Q: Which surface of the target does this minibinder cover? The target is hypoxanthine phosphoribosyltransferase from Clytia hemisphaerica.

Target sequence: MALQNGHAKKQDYIKIGDEFTTYDPDLFILPKHYKDSIGSVLLPHGFIMNRIQRLAQMILQDYGDESITLLCVLKGGFRFCQDLMTSIGELNRSAEKSLQMNIEFIKAKSYVNDQQGSIMISSHGSPLNLEGKNVLIVEDVVDSGRTMEKLIEKVSEDKPKSLKVATLLLKRNKNSTGYRPDYLGFEIPDTIWLIGYGGFDYNDYFRDLDHIVILNEFGRKKYTR

Starting binder, 86 residues: GNEEKAEKKLEKALGSSFNAMIARSILKYFRKGLDGLGAEEARQFVKENAEDILFVLRFLLKRKDLSDKIRKALEKIVRIIEKAMQ

Predicted structure:
């Protein structure tokens, strides 16, 4: 649908409604040690991967033969960033356009609990040297948008040629700033304890989990200290 | 230290693949974070950041398209970082 008509760009994300469907964990391949902690499967891995492939198409179309610096937010953004790079690379081989990519890492720490919503961005050591570059911030989840808006502000100080954001999940947070990423995989309800796909873990326990799942009460108690 | 020597060996092995680009960038992030730090500051940096770096390296090690040469080099670096966390 999006580009078929050659007119206005249609908003391109998948909305998971408030009465969302989930799937029985026993229908999926799951690590044995998580079996008693997973209540249901929300997004099977194949669904996530096809969505990422579509986002890769959009990015390739938007940037064409230019280059982008993928600014990967550690640590949760990495799996999404890696899969996005792989998908763009596959499309480069079959397309008339060739998008060059490099990756840089940052770590964002928020002090929103008792401060004026300040954020600490850590690139540790040298500046990232983003001036004049097309920068694409890659993050797994955006909640209220406040942290991402501050990150955008901080990255903008380096005067990139362009600055956009790709996010796999956007929560429908009641306290949302109204922020929306430029590339969005899925919009989801706010009140779900999600884990999996390398970005929504509690202390790295779930890096072996390919799906995005919802913890049951036992899992929440066991893994959320 | 031994970490720098392992990084140089890995750099020679990696070439220009996406796996190489990712490995090079995450190790640059780690090395730059340690640069110029005294011993106590370096220990604190490792305490705060090694888990994030290991997260990325372990995902790289899951790649099916990772050559045995690169896999062995990354496994060595992972062990060095894990030891440094203790």
């Amino acid at each position: 649908m999006a580009l078929q008509n050659g007119h206005a760009k249609k908003q391109d994300y998948i909305k998971i409604g408030d009465e969302f469907t989930t799937y029985d964990p026993d229908l999926f391949i799951l690590p044995k040690h998580y079996k008693d902690s997973i209540g249901s499967v929300l997004l099977p891995h194949g669904f996530i991967m096809n969505r990422i492939q579509r986002l890769a198409q959009m990015i390739l179309q938007d940037y064409g033969d230019e280059s982008i610096t993928l600014l990967c937010v550690l640590k949760g953004g990495f799996r999404f960033c890696q899969d996005l790079m792989t998908s763009i690379g596959e499309l480069n081989r079959s397309a008339e356009k060739s998008l060059q990519m490099n990756i840089e890492f940052i770590k964002a720490k928020s002090y929103v609990n008792d401060q004026q919503g300040s954020i600490m961005i850590s690139s540790h050591g040298s500046p990232l040297n983003l001036e004049g570059k097309n920068v694409l911030i890659v993050e797994d989840v955006v909640d209220s948008g406040r942290t991402m808006e501050k990150l955008i502000e901080k990255v903008s100080e380096d005067k990139p040629k362009s600055l956009k954001v790709a996010t796999l999940l956007l929560k429908r947070n009641k306290n949302s700033t109204g922020y929306r990423p430029d590339y969005l995989g899925f919009e989801i309800p706010d009140t779900i304890w999600l884990i999996g796909y390398g970005g929504f873990d509690y202390n790295d326990y779930f890096r072996d989990l390919d799906h995005i799942v919802i913890l049951n009460e036992f899992g929440r108690k066991k893994y959320t200290r | 230290g031994n970490e720098e020597k392992a990084e140089k060996k890995l750099e020679k092995a990696l070439g220009s693949s996406f796996n190489a680009m990712i490995a090079r960038s995450i190790l640059k992030y780690f090395r730059k974070g340690l640069d110029g730090l005294g011993a106590e500051e370096a220990r604190q940096f490792v305490k705060e950041n090694a888990e994030d770096i290991l997260f990325v390296l372990r995902f790289l090690l899951k790649r099916k398209d990772l050559s045995d040469k690169i896999r062995k080099a990354l496994e060595k670096i992972v062990r060095i970082i894990e030891k440094a966390m203790q």

A: The binder's second and third helices cover a hydrophobic patch formed by target Leu74, Phe78, Met85, Ile103 and Phe105, bordered by the positively charged Lys75, Arg79, Lys107 and Arg207. All structures and binding outcomes here are computed, not measured.

Q: Is the first step, p.Val56Leu/p.Phe59Arg, predicted to improve on the starting design?

A: No, it is a setback. In binder helix 3, Leu56 keeps target Phe78 but trades Phe105 for Leu74. Arg59 gains a hydrogen bond to the backbone of target Arg207, yet brings positive charge beside Arg79. Repulsion may contribute, though neither substitution is isolated. The start remains the working design.

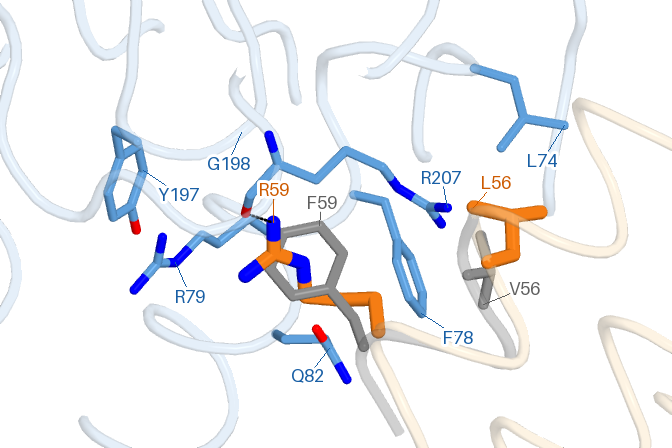
Binder p.Val56Leu/p.Phe59Arg, with old side chains gray and new ones orange, near target Leu74, Phe78, Arg79 and Arg207 in blue. These views use one predicted model apiece and draw its polar contacts as dashes; the text goes by what most predictions agree on, which may be fewer bonds.

Q: What is the predicted effect of p.Phe18Leu on binding?

A: Positive. In binder helix 2, Phe18 lies against target Met85, Gly89 and Met101, whereas leucine meets Met85 and Thr86. The smaller hydrophobic side chain may fit this target helix more comfortably. Leu18 enters the working design.

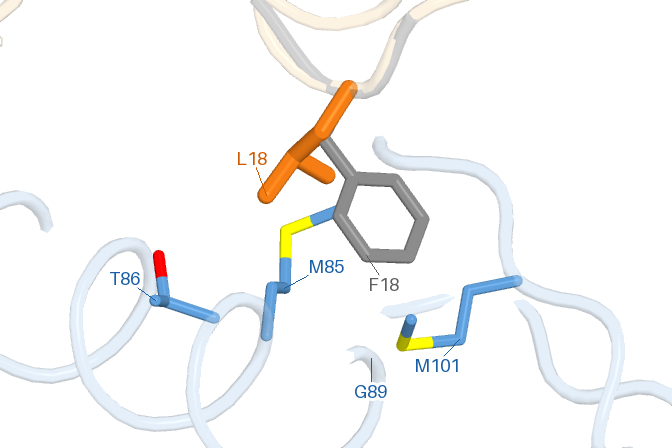
Binder p.Phe18Leu beside target Met85, Thr86, Gly89 and Met101.

Q: Does p.Phe59Ile outperform the working design?

A: No, predicted performance is on par. Binder Phe59 touches target Phe78, Arg79 and Arg207, while isoleucine keeps only Phe78, suggesting that this hydrophobic contact suffices. Phe59 stays.

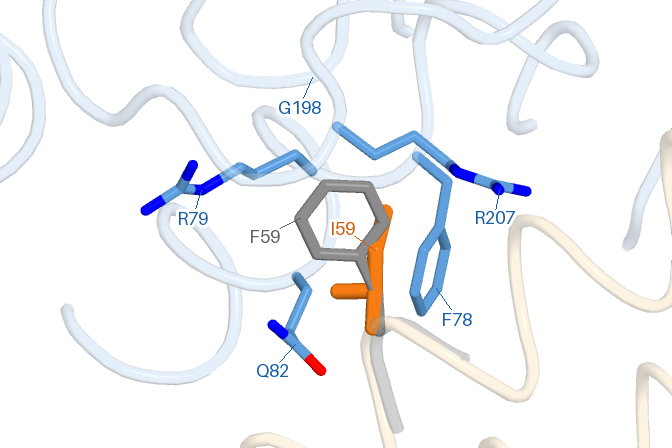
Binder p.Phe59Ile with target Phe78, Arg79 and Arg207.

Q: Consider p.Arg63Lys. Does it raise, lower or preserve predicted binding?

A: It preserves it. Arg63, in a binder loop, rests against target Gln82 and hydrogen-bonds to Thr86. Lysine only grazes Gln82, so that bond appears dispensable. The substitution is not kept.

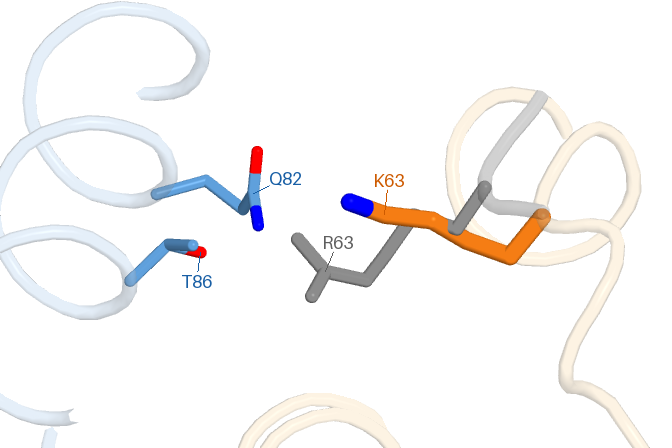
Binder p.Arg63Lys near target Gln82 and Thr86.

Q: How does p.Tyr29Leu/p.Phe55Leu alter recognition of the target?

A: Predicted recognition worsens. Tyr29, in binder helix 2, covers target Leu74 and Phe105, but leucine merely brushes Phe105 and Ser122. In helix 3, Leu55 keeps target Lys75 and exchanges Gly198 for Phe78. Lost aromatic surface is a plausible cause, though either substitution could be responsible. Both are dropped.

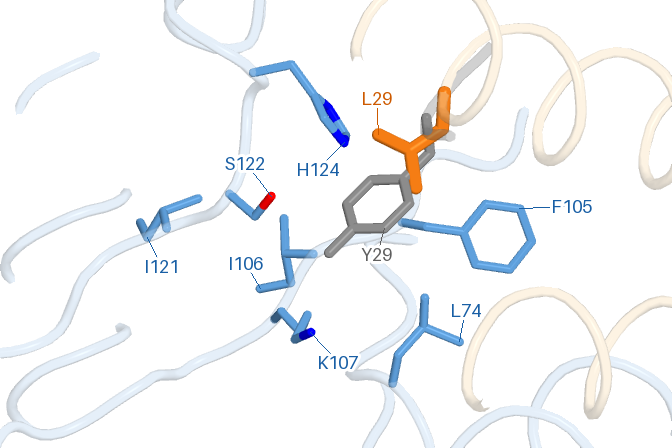
Binder p.Tyr29Leu among target Leu74, Phe105 and Ser122.

Q: Is p.Asp52Met expected to be an improvement?

A: No, it is a large step backward. Asp52, in binder helix 3, touches target Lys75 and forms a salt bridge with Lys107. Methionine contacts Leu74 and Lys107 but has no charge to offer. These target lysines probably favor an acidic partner, and Asp52 stays.

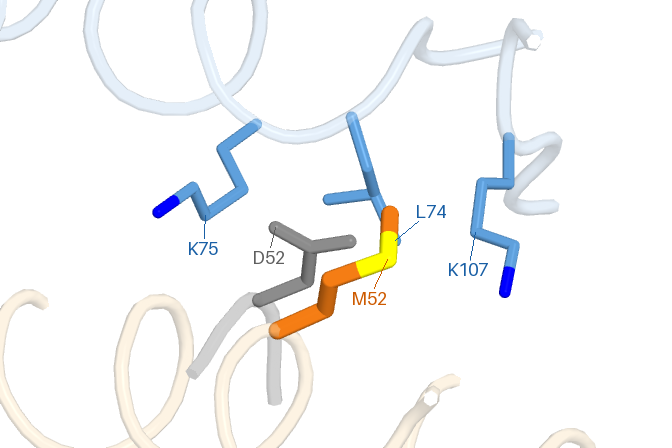
Binder p.Asp52Met beside target Leu74, Lys75 and Lys107.

Q: What is the computed effect of p.Phe59Tyr on binding?

A: Neutral. The ring still lies against target Phe78 and Arg79, and tyrosine adds a hydrogen bond to Arg79. Such a bond may do little more than replace one to water. The working design is unchanged.

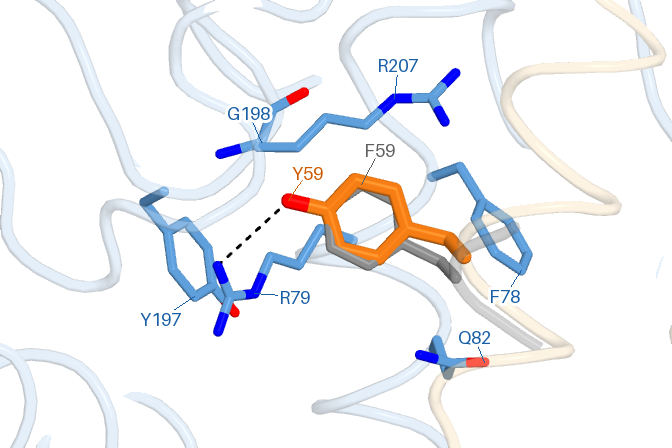
Binder p.Phe59Tyr with target Phe78 and Arg79.

Q: Is it fair to say that p.Leu18Val/p.Ser25Ile outperforms the working design?

A: No, it is predicted to underperform badly. Binder Leu18 contacts target Met85 and Thr86, while Ser25, also in helix 2, sits against target Ile103 and Phe105 and hydrogen-bonds to the Ile103 backbone. The variant cannot be placed reliably on the target, so there are no new contacts to explain the loss. Neither substitution is kept.

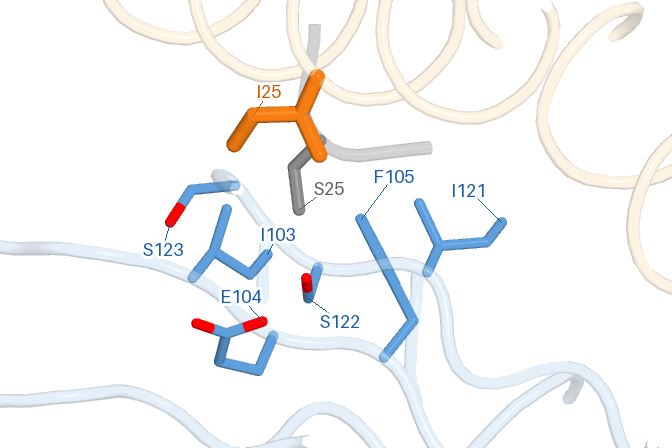
Binder p.Ser25Ile near target Ile103, Glu104 and Phe105.

Q: Does p.Lys32Glu/p.Phe45Tyr raise, lower or preserve modelled binding?

A: It raises it. In binder helix 2, Lys32 rests on target Ser126, whereas glutamate only skims His124 and Ser126. In helix 3, Phe45 has no consistent contact in the working design, but tyrosine settles against target His124. That contact or the charge reversal could help, and this step cannot separate them. Both are carried forward.

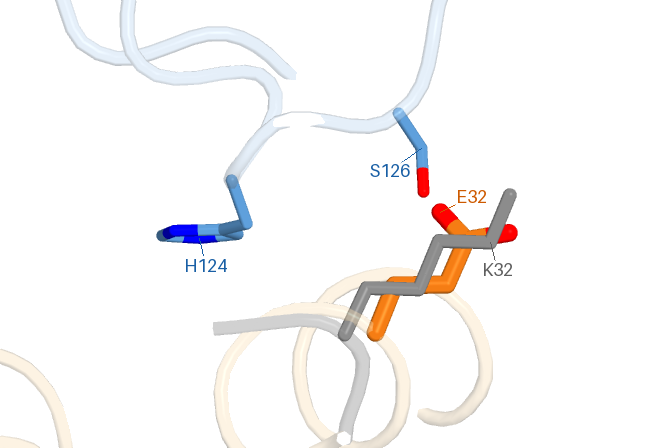
Binder p.Lys32Glu beside target His124 and Ser126.

Q: How does p.Phe55Tyr affect recognition?

A: Predicted recognition is unchanged. Binder Phe55 touches target Lys75, Phe78, Gly198 and Arg207. Tyrosine hydrogen-bonds to the Gly198 backbone but gives up Phe78 and Arg207, perhaps an even trade. Phe55 stays.

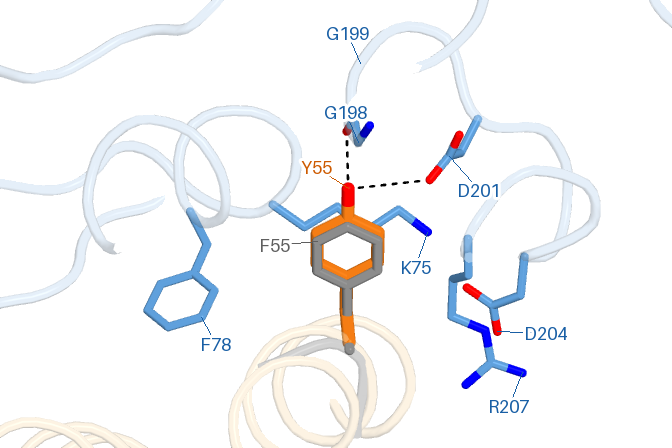
Binder p.Phe55Tyr among target Lys75, Phe78, Gly198 and Arg207.

Q: Is p.Ser25Val predicted to improve on the working design?

A: No, it loses ground. Valine still touches target Ile103 and Phe105, but the hydrogen bond to the Ile103 backbone disappears, and binder Tyr29 and Tyr45 lose their packing against target His124. The target strand seems to favor serine's small, polar side chain, which is retained.

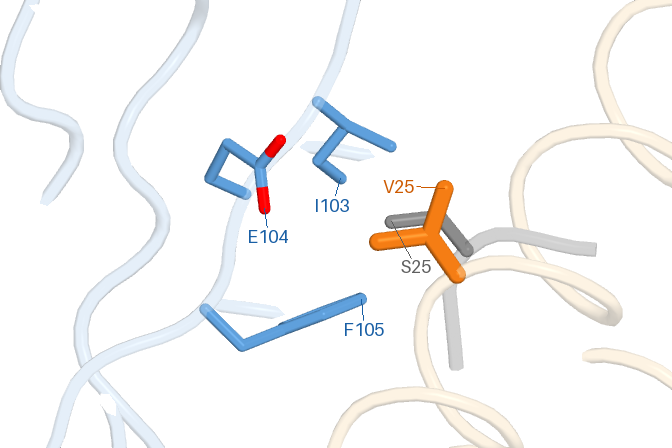
Binder p.Ser25Val with target Ile103, Glu104 and Phe105.

Q: And the predicted effect of p.Ser25Trp?

A: Strongly negative. Serine fits closely against target Ile103 and Phe105, whereas tryptophan yields no dependable arrangement of the complex. Its double ring is probably too large for the space. Ser25 stays.

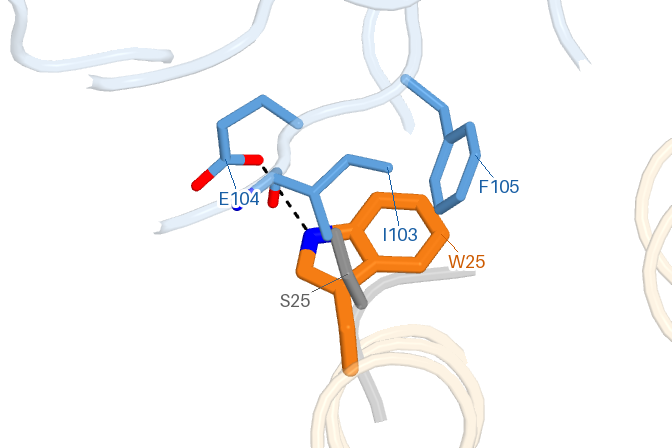
Binder p.Ser25Trp near target Ile103, Glu104 and Phe105.

Q: Does p.Tyr45Arg outperform the working design?

A: No, it is predicted to underperform. Arginine scarcely reaches target His124, and binder Glu48 and Asn49 lose their hydrogen bonds to target Lys107. A ring may support this edge of the interface better than a flexible, charged chain. Tyr45 remains.

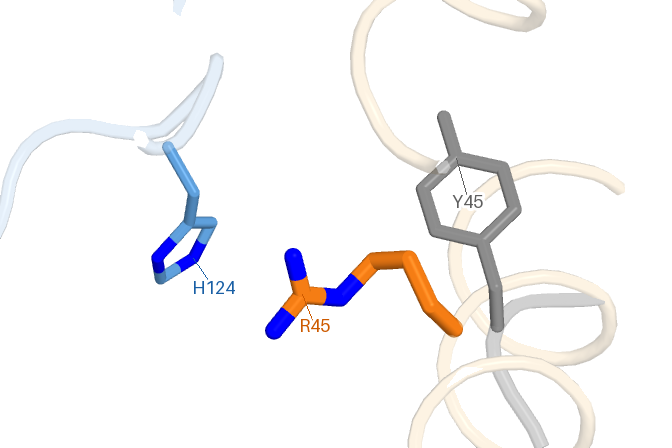
Binder p.Tyr45Arg beside target His124.

Q: Consider p.Arg58His. Does computed binding rise, fall or hold?

A: It holds. Arg58, in binder helix 3, lies near the like-charged target Arg207. Histidine rests against Arg207 and hydrogen-bonds to Asp208, but binder Lys62 loses its bond to the target Arg207 backbone, possibly cancelling the benefit. Arg58 stays.

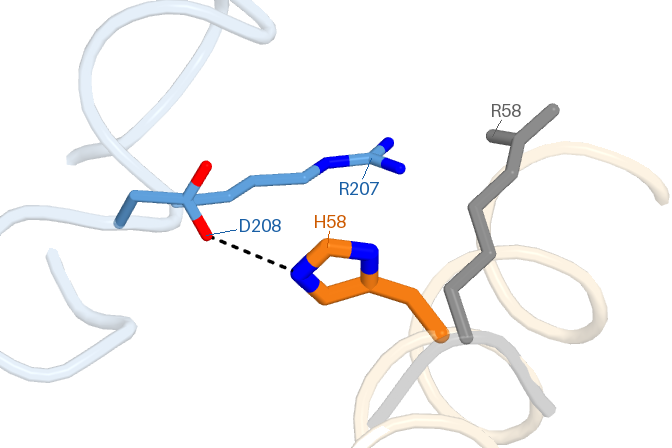
Binder p.Arg58His with target Arg207 and Asp208.

Q: How does p.Ile22Thr/p.Leu60Gln alter recognition?

A: Modelled recognition worsens. Ile22, in binder helix 2, touches target Phe78 and Met85, while threonine keeps only Phe78. In helix 3, Gln60 hydrogen-bonds to target Gln82, which leucine hardly reaches. Added polarity may suit this hydrophobic patch poorly, though neither substitution can be singled out. Both are dropped.

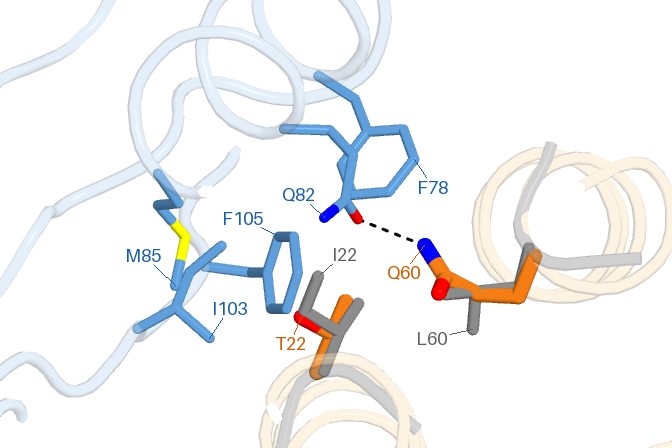
Binder p.Ile22Thr/p.Leu60Gln near target Phe78, Gln82 and Met85.

Q: Is p.Tyr29Trp/p.Ile53Val a predicted improvement?

A: No, it is roughly equal. Like tyrosine, tryptophan covers target Leu74, Phe105 and His124. It also touches Lys107 and hydrogen-bonds to the Phe105 backbone instead of His124, so either aromatic seems to serve. Binder position 53, in helix 3, has no consistent target contact either way. The pair is not adopted.

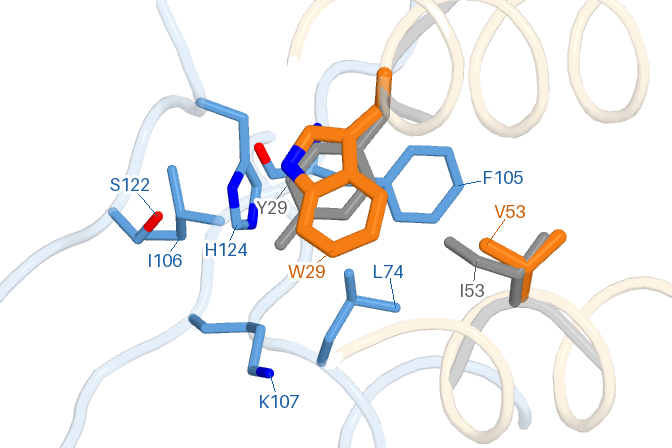
Binder p.Tyr29Trp/p.Ile53Val with target Leu74, Phe105, Lys107 and His124.

Q: What is the predicted effect of p.Glu51Lys?

A: Neutral. Glu51, in binder helix 3, sits near the similarly charged target Asp204, while lysine only grazes Asn203. Binder Phe55 also loses contact with target Phe78, which might offset any relief from repulsion. Glu51 stays.

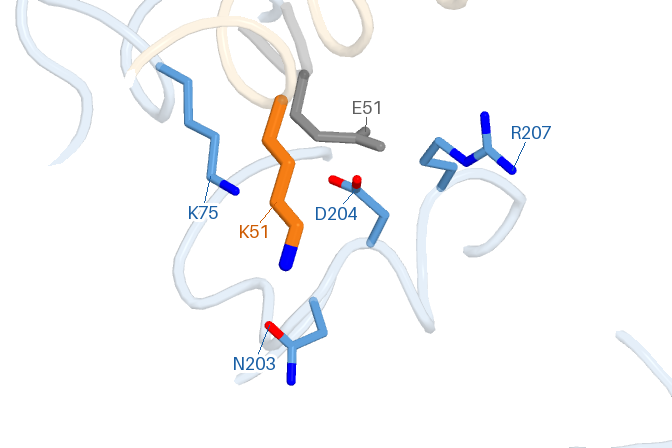
Binder p.Glu51Lys near target Asn203 and Asp204.

Q: Which design comes out best overall?

A: The one carrying p.Phe18Leu/p.Lys32Glu/p.Phe45Tyr. It is predicted to bind better than the start, with a confidently modelled interface.

Its sequence: GNEEKAEKKLEKALGSSLNAMIARSILKYFREGLDGLGAEEARQYVKENAEDILFVLRFLLKRKDLSDKIRKALEKIVRIIEKAMQ

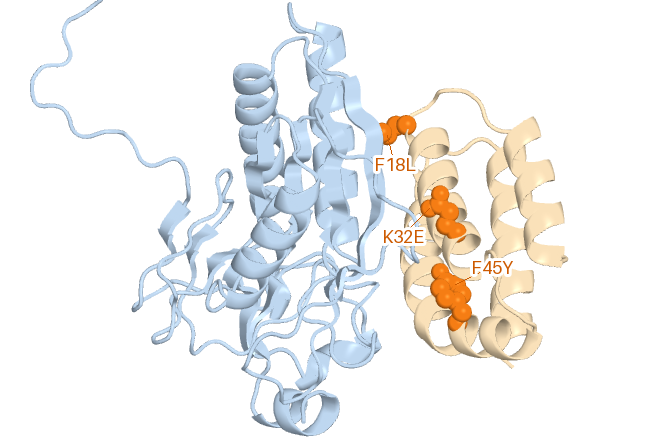
The final complex, with the target pale blue, the binder pale orange and side chains that differ from the start as orange spheres.

Q: What does this target want from a binder?

A: Along binder helix 2, the predictions favor leucine over phenylalanine at 18, against target Met85 and Thr86, and serine at 25, bonded to the target Ile103 backbone. Paired substitutions suggest, less firmly, a hydrophobic residue at 22 for target Phe78 and Met85, and an aromatic at 29 over Leu74 and Phe105.

Along helix 3, they favor Asp52 opposite target Lys107 and Tyr45 against target His124, although the gain with Tyr45 comes jointly with Glu32. Binder position 55 accepts phenylalanine or tyrosine, and 59 accepts isoleucine as well. Positions 51, 58 and 63 tolerate the alternatives tried, and an extra hydrogen bond is no guarantee of a gain.

The predictions argue most strongly against bulk at binder position 25 and losing the acid at 52. They also disfavor valine at 25, arginine at 45 and, more tentatively, polar or positively charged replacements facing target Phe78.